Substitutions in a minibinder against a Deinococcus RimI-like enzyme

The target was a ribosomal protein S18 acetylase RimI-like enzyme from Deinococcus.

Target sequence: MIRPAKSTDLPAFHAVMMAAGMDARSSWNRTTLKDLEESLFALAAGGFVAVDREEVIGCVGFRPDGPETLTLSRLAILPQSRGQGLGAALVRAVEGRAAQHGFGRVLLAVSQFNLDVVPFYERLGYRQSDERYAFASLGSPAPLVLVKAIKEGLS

Starting binder sequence: SSLEDDEERLDGLLPLMYKYALQVKKNGDPEAKRKWKEYERKAKATHKRVLAKRREQDERERREQQ

In silico complex, binder last:
Amino acid sequence: MIRPAKSTDLPAFHAVMMAAGMDARSSWNRTTLKDLEESLFALAAGGFVAVDREEVIGCVGFRPDGPETLTLSRLAILPQSRGQGLGAALVRAVEGRAAQHGFGRVLLAVSQFNLDVVPFYERLGYRQSDERYAFASLGSPAPLVLVKAIKEGLS
Amino acid sequence: SSLEDDEERLDGLLPLMYKYALQVKKNGDPEAKRKWKEYERKAKATHKRVLAKRREQDERERREQQ
């Protein structure tokens, strides 16, 4: 089941991120519960969780960047739960939210230490872009930016 | 108003706020700027209520599950 993230999900959301196996050099691993609280509960921001038998097994966050763009971040699935289409389902949930709130596109950043994920996003219709990422971490290499145009009125 | 009512209200306000924000960015229209600020104010007020009500609901549900 995929549902909007609640404030009480934040520890489990964080645990899924920390269990994702991200490269130790990535700023992902330095994300705190406070970082999640601040980013997920800003105006028009939020997240989704994938839940199985009351356990949070997947997560994704989203946050606006100006009037056209909803950024997608923090997509993670517990290793033992991968291969079930949950990643795509979480991305589609963010795209649905973008359409509902009138954003024209979804934008995401892929760490230079995680480029193996790029084909997954490309199969979902994302394209590489030369844009800068608005929320890049200080001291990290510039990420690869991917963008997808969003059609209004998704049902 | 209920949490669901405030969530529905916010869902209606955000597209309007972003529509007029985009018009201001494209052409600087003074009427669009006025509407943008009106919807921004309403959306921020509604969002504050939504956050407060969600926190109350989340805490109640957590207690009921213990």

All structures here were computer models of the target with the binder, and every binding outcome was predicted from them, not measured.

The first variant carried E8->R, at a position on the binder's first helix that had no steady contact with the target. The substitution was predicted to be neutral, and the starting design remained the incumbent. The arginine found no partner either, which probably explained why reversing the charge mattered so little. Elsewhere, binder D58 lost a hydrogen bond to the backbone of target S7.

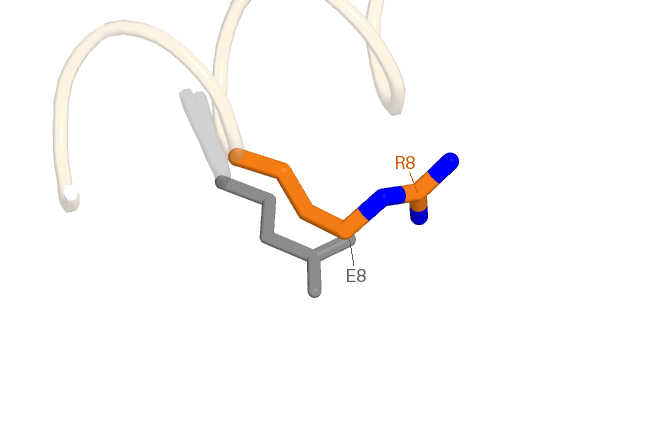
The binder's E8->R is shown with the old side chain in gray and the new in orange, with no target residue (blue in other close-ups) near enough to be drawn. Each close-up shows one of several predicted models, with close polar atoms joined by dashes; the text goes by what most predictions agree on, which may be fewer bonds.

On the second helix, H47->R replaced a histidine that hydrogen-bonded to the backbone of target F41 and lay against target A42 and L43. The modelled interface deteriorated sharply, and the binder could no longer be placed reliably. A long, flexible, charged side chain was probably a poor substitute for a compact ring that could both bond to this loop and rest on it.

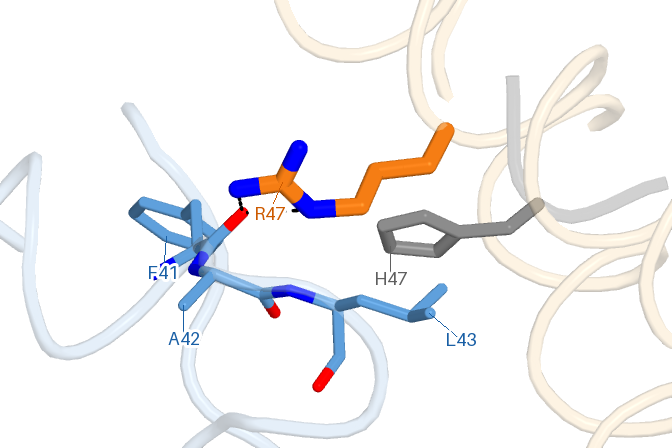
Binder substitution H47->R is shown beside target F41, A42 and L43.

The next variant combined E8->R, Y18->F and V24->A. Of the old residues, only Y18 had steady contacts, with target A44, P67 and F103. The combination was predicted to be highly beneficial and became the incumbent, carrying all three substitutions forward. Binder F18 kept the tyrosine's partners and added target P64, while R8 and A24 made no steady contact and binder R55 lost its salt bridge to target E37. Removing the hydroxyl may have let the ring settle better among nonpolar neighbors. However, only E8->R had been tried alone, so the gain could not be assigned to one substitution.

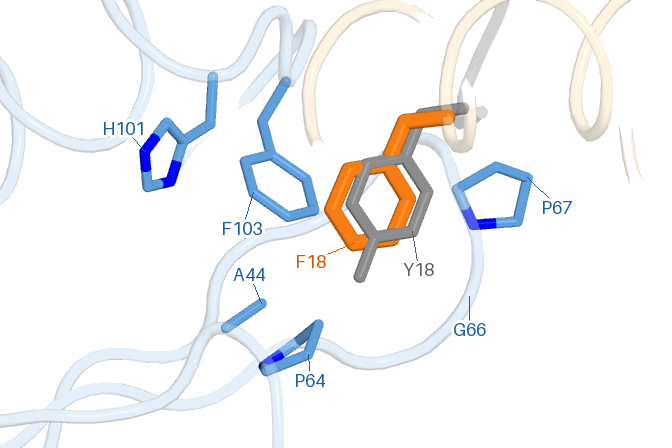
The binder's Y18->F appears among target A44, P64, G66, P67, H101 and F103.

L14->F, M17->R and L51->F were then made together. Binder L14 had rested against target L43, A44 and H101, M17 against target L43, and L51 against target F41. This set was predicted to be very harmful, leaving no dependable bound arrangement. The larger rings may have crowded their sites, or the arginine may have brought charge onto a nonpolar contact, but the effects could not be separated.

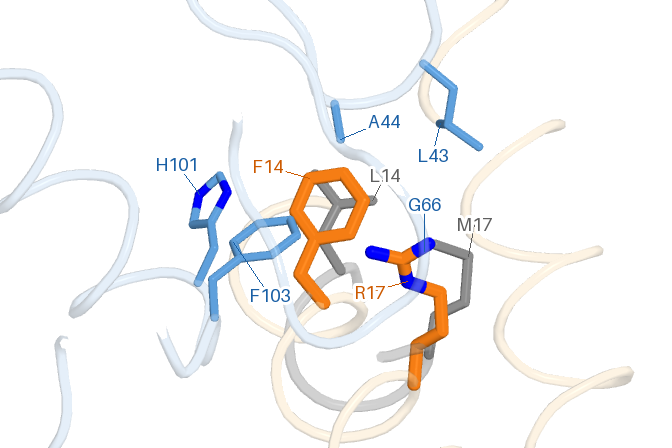
Binder substitutions L14->F and M17->R are drawn with target L43, A44, G66, H101 and F103.

L10->A shortened a binder leucine that only grazed target L43. The substitution was predicted to be strongly deleterious, and the model gave no trustworthy placement. So slight a contact did not explain the loss, although the leucine may have supported the binder's own fold or neighboring interface residues.

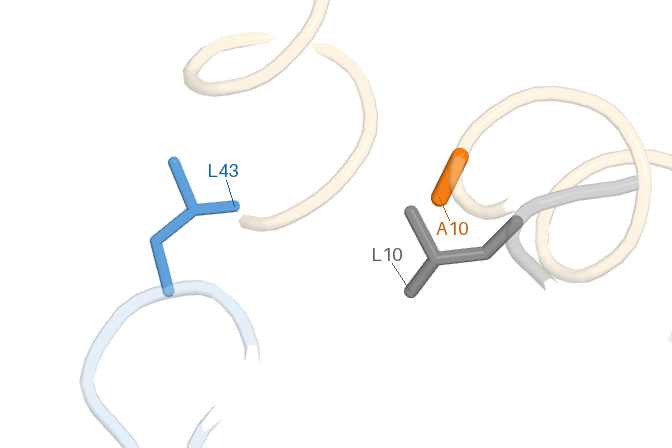
The binder's L10->A is shown near target L43.

Another variant joined D11->Q, A21->V and H47->W. In the incumbent, D11 hydrogen-bonded to target H101, A21 touched target P67, and H47 held the target loop from F41 to L43. The modelled interface deteriorated greatly. Binder W47 bonded to the backbones of target F41 and A42 and lay along F41 through A44, and binder Q11 still bonded to target H101. Yet V21 lost target P67, binder L14 lost target H101, and binder F18 lost target A44. Added bulk may have shifted the first helix, so that a richer contact at one site came at the expense of others.

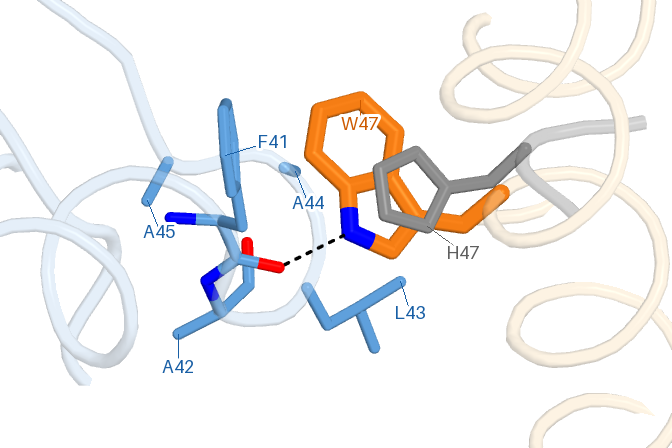
Binder substitution H47->W is drawn against target F41, A42, L43, A44 and A45.

P15->T exchanged a first-helix proline that sat against target H101. It was predicted to be harmful, though less so than the earlier losses. The threonine made no steady contact, suggesting that the proline ring supplied a useful surface for the histidine, even though proline is usually unfavorable within a helix.

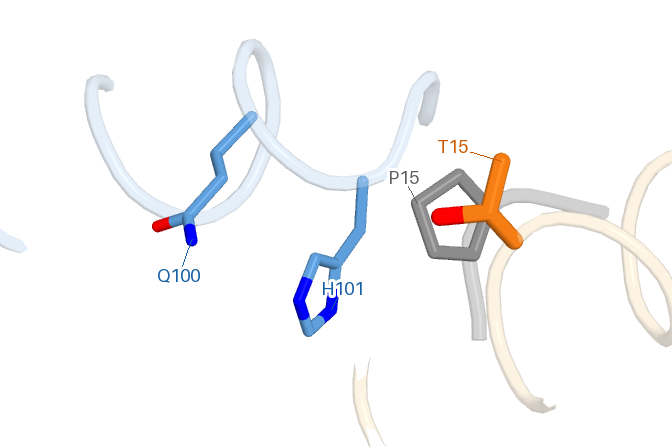
The binder's P15->T appears beside target Q100 and H101.

In F18->D, aspartate took the place of the binder ring that contacted target A44, P64, P67 and F103. The change was predicted to be severely deleterious, and no reliable complex emerged. It probably both removed hydrophobic packing and put a charge where little could compensate for the loss of surrounding water.

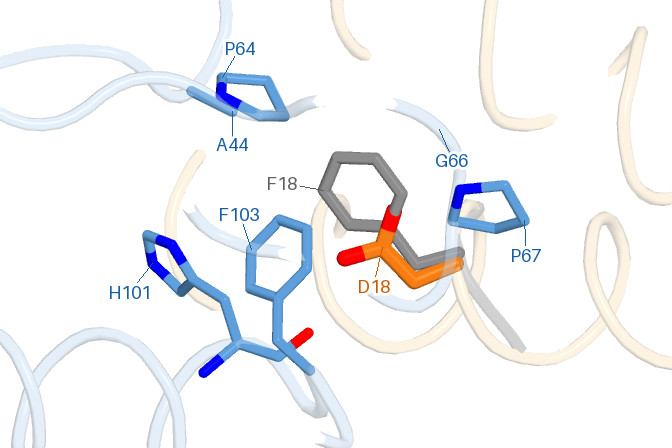
The binder's F18->D, laid onto the earlier design's pose, is shown with target A44, P64, G66, P67, H101 and F103.

P15->S, F18->G and K35->I came next, altering the proline beside target H101, the same phenylalanine, and a lysine without a steady target partner. Together they were predicted to be very harmful, and the binder's position became uncertain. Loss of the two rings was a plausible cause, consistent with the single substitutions at those positions, and glycine may also have weakened the helix.

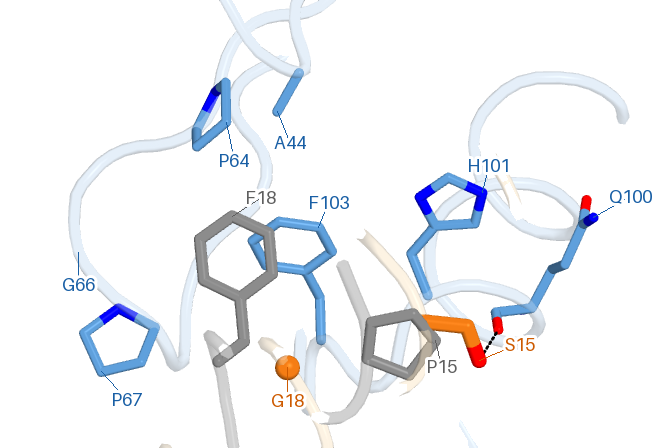
Binder substitutions F18->G and P15->S are drawn with target residues including A44, P64, P67, H101 and F103.

A further variant comprised L22->D, E38->A and H47->M. Binder L22 had leaned on target P67, E38 had no steady contact, and H47 had bonded to the backbone of target F41. The modelled interface deteriorated badly, with no credible docking. Methionine could not supply the histidine's hydrogen bond, and aspartate was an unlikely partner for a proline ring, so either might have contributed.

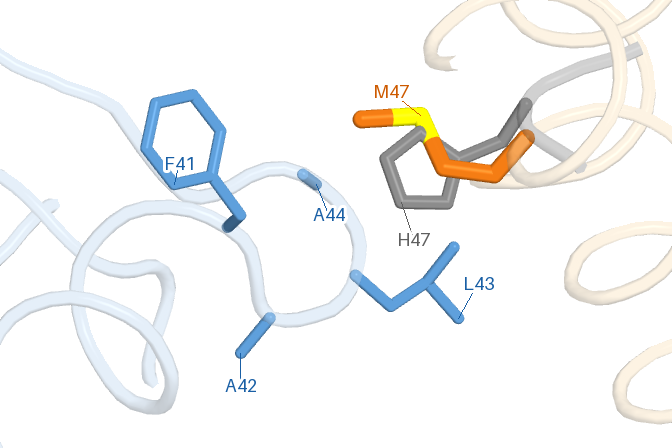
The binder's H47->M is shown next to target F41, A42, L43 and A44.

D11->S, A43->M and K44->F changed the binder aspartate bonded to target H101 and two second-helix residues that merely brushed target L43. The predicted effect was strongly harmful, and the new contacts could not be established. Serine may have been too short to reach the histidine, or the bulky replacements may have crowded target L43.

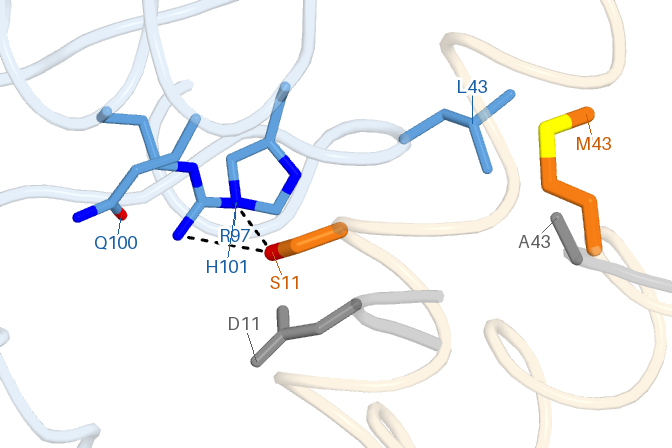
Binder substitutions D11->S and A43->M appear with target L43, R97, Q100 and H101.

F18->Y, E40->K and L51->Q were tried as a group. Binder F18 had occupied the patch around target P67 and F103, E40 had no steady partner, and L51 had touched target F41. The group was predicted to be highly deleterious and gave no convincing bound position. Adding polar groups at two nonpolar contacts was a possible reason, but the return to tyrosine was not tested apart from the other changes.

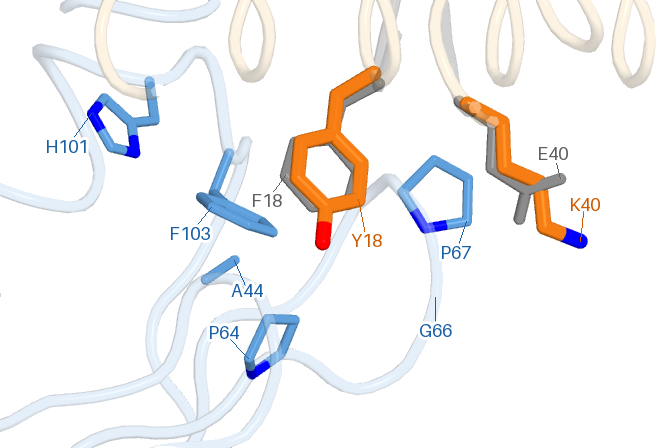
The binder's F18->Y and E40->K are shown with target A44, P64, G66, P67, H101 and F103.

M17->W, A21->F and L22->V reshaped a stretch of the first helix where M17 met target L43 and the other two met target P67. The modelled interface deteriorated markedly. Each new residue kept its predecessor's partner, and binder R55 regained its salt bridge to target E37, but binder D11, L14 and P15 all lost target H101. The large rings may have tilted the helix away from that histidine.

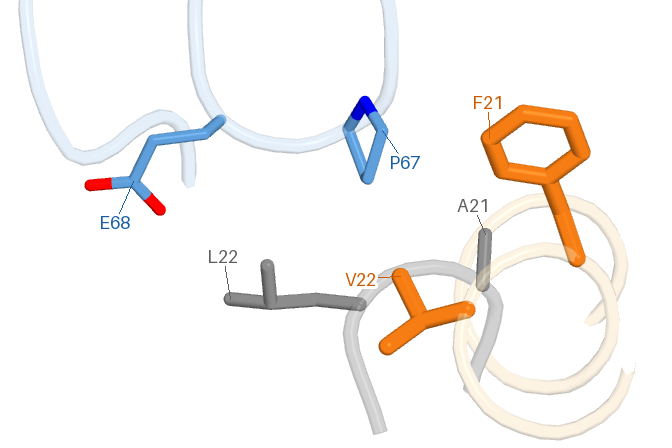
Binder substitutions A21->F and L22->V are drawn beside target P67 and E68.

D11->Q and H47->W then recurred, this time with L51->E. The old residues had engaged, respectively, target H101, the target loop from F41 to L43, and target F41. This variant was predicted to be very harmful. Binder W47 again bonded to the loop backbone, and E51 still touched target F41. New contacts joined binder F18, D58 and R62 to target G66, K6 and T8, respectively. However, Q11 only skimmed target Q100 and H101, binder L14 and P15 lost that histidine, and L14 also lost target A44. Both W47 variants thus loosened first-helix contacts, though both also contained Q11, so neither substitution could be singled out.

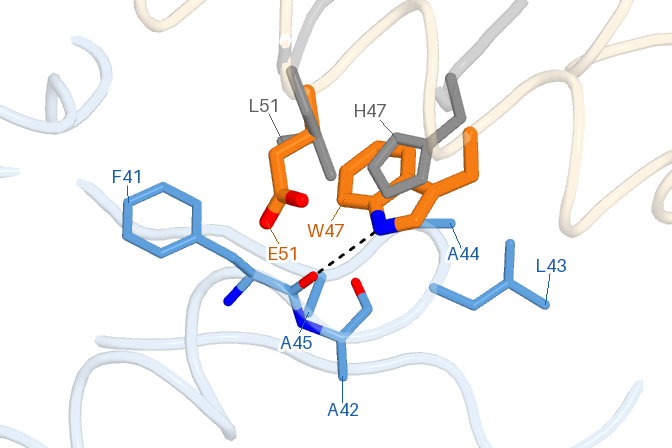
The binder's H47->W and L51->E appear against target F41, A42, L43, A44 and A45.

R54->Q replaced a second-helix arginine in marginal contact with target F41. The substitution was predicted to be helpful, and this variant became the incumbent. The glutamine had no steady target contact, so direct interactions did not explain the improvement. Removing a long, charged side chain from the edge of a nonpolar contact was one possible reason.

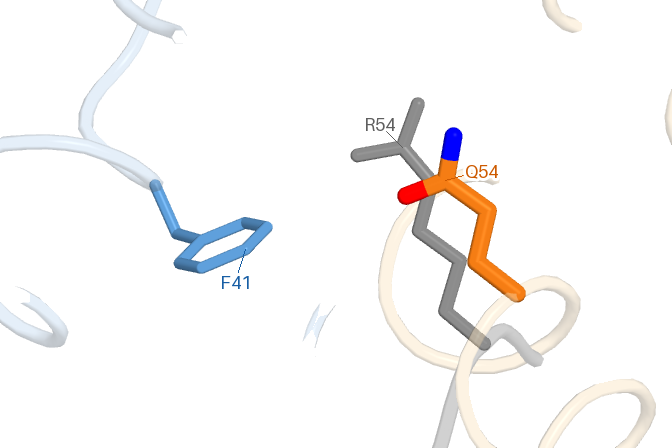
Binder substitution R54->Q is shown near target F41.

On that background came D11->E, M17->F and E61->D. Binder D11 had hydrogen-bonded to target Q100 and H101, M17 had rested on target L43, and E61 had scarcely reached target K6. The modelled interface deteriorated steeply. Binder E11 kept the hydrogen bonds and added a salt bridge to target R97, whereas F17 only grazed target L43 and D61 had no steady contact. Poorer packing at position 17 may have outweighed the new ion pair, though the contacts did not clearly account for so large a loss.

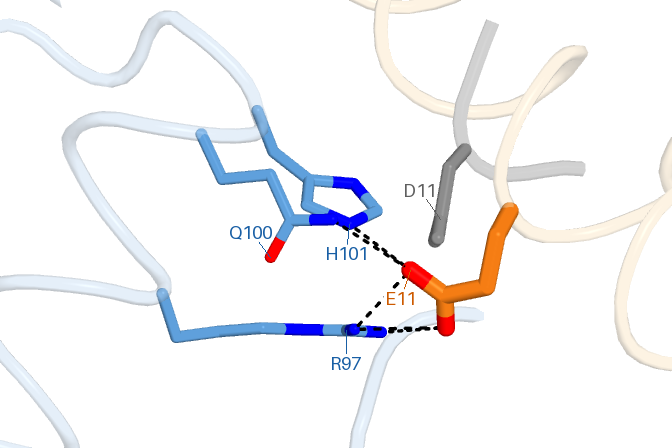
The binder's D11->E is drawn with target R97, Q100 and H101.

G12->Q added a side chain at a first-helix position with no steady target contact. It was predicted to be harmless but brought no gain, and the incumbent stayed. The glutamine also found no partner, suggesting that the position lay outside the interface.

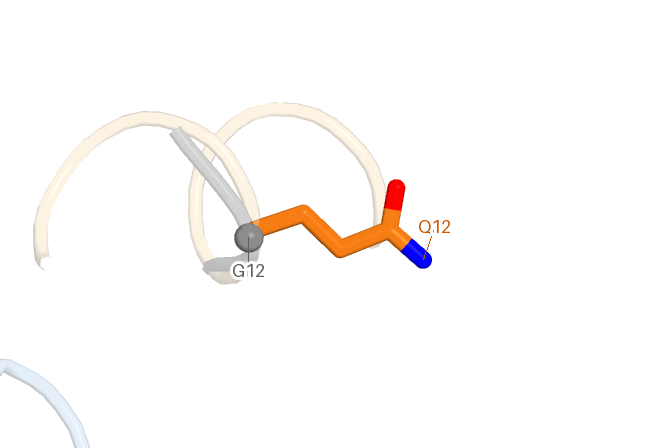
Binder substitution G12->Q is shown with no target residue close enough to be drawn.

The best design overall carried E8->R, Y18->F, V24->A and R54->Q. Its interface was modelled with confidence, and it was predicted to bind far better than the starting design.

Final binder sequence: SSLEDDERRLDGLLPLMFKYALQAKKNGDPEAKRKWKEYERKAKATHKRVLAKQREQDERERREQQ

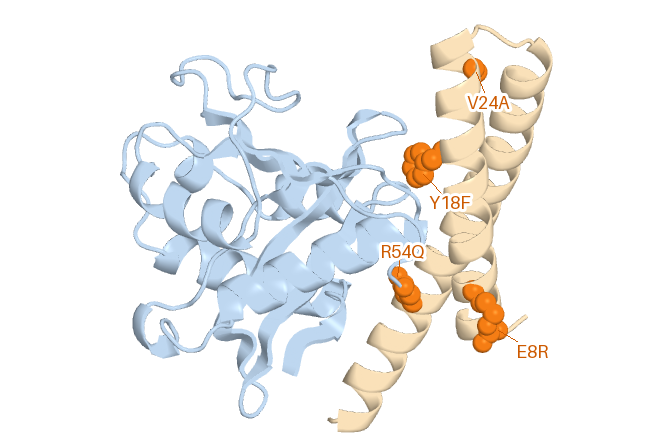
The whole final complex is shown with the target in pale blue, the binder in pale orange and the side chains that differ from the start as orange spheres.

Taken together, the predictions favored a binder whose first helix laid closely fitted nonpolar side chains against the target's loops. Phenylalanine at position 18 met target A44, P64, P67 and F103, flanked by binder L14 and M17 on target L43 and by binder A21 and L22 on target P67. Target H101 was held by a hydrogen-bonding aspartate at position 11, which also reached target Q100, and by binder L14 and P15. On the second helix, the predictions favored histidine at 47 for the backbone of target F41, leucine at 51 against that same residue, and glutamine over arginine at 54. Binder R55 and D58 added polar contacts with target E37 and S7 in the final model, although the salt bridge came and went without tracking the outcome.

Single substitutions argued against aspartate at 18, arginine at 47, threonine at 15 and trimming the leucine at 10, whereas positions 8 and 12 tolerated the changes tried. Less directly, the combined variants argued against larger aromatic rings at 14, 17, 21, 47 and 51, and against polar groups at the nonpolar contacts. The predictions favored preserving the whole fit, especially around target H101, over adding contacts at any one site.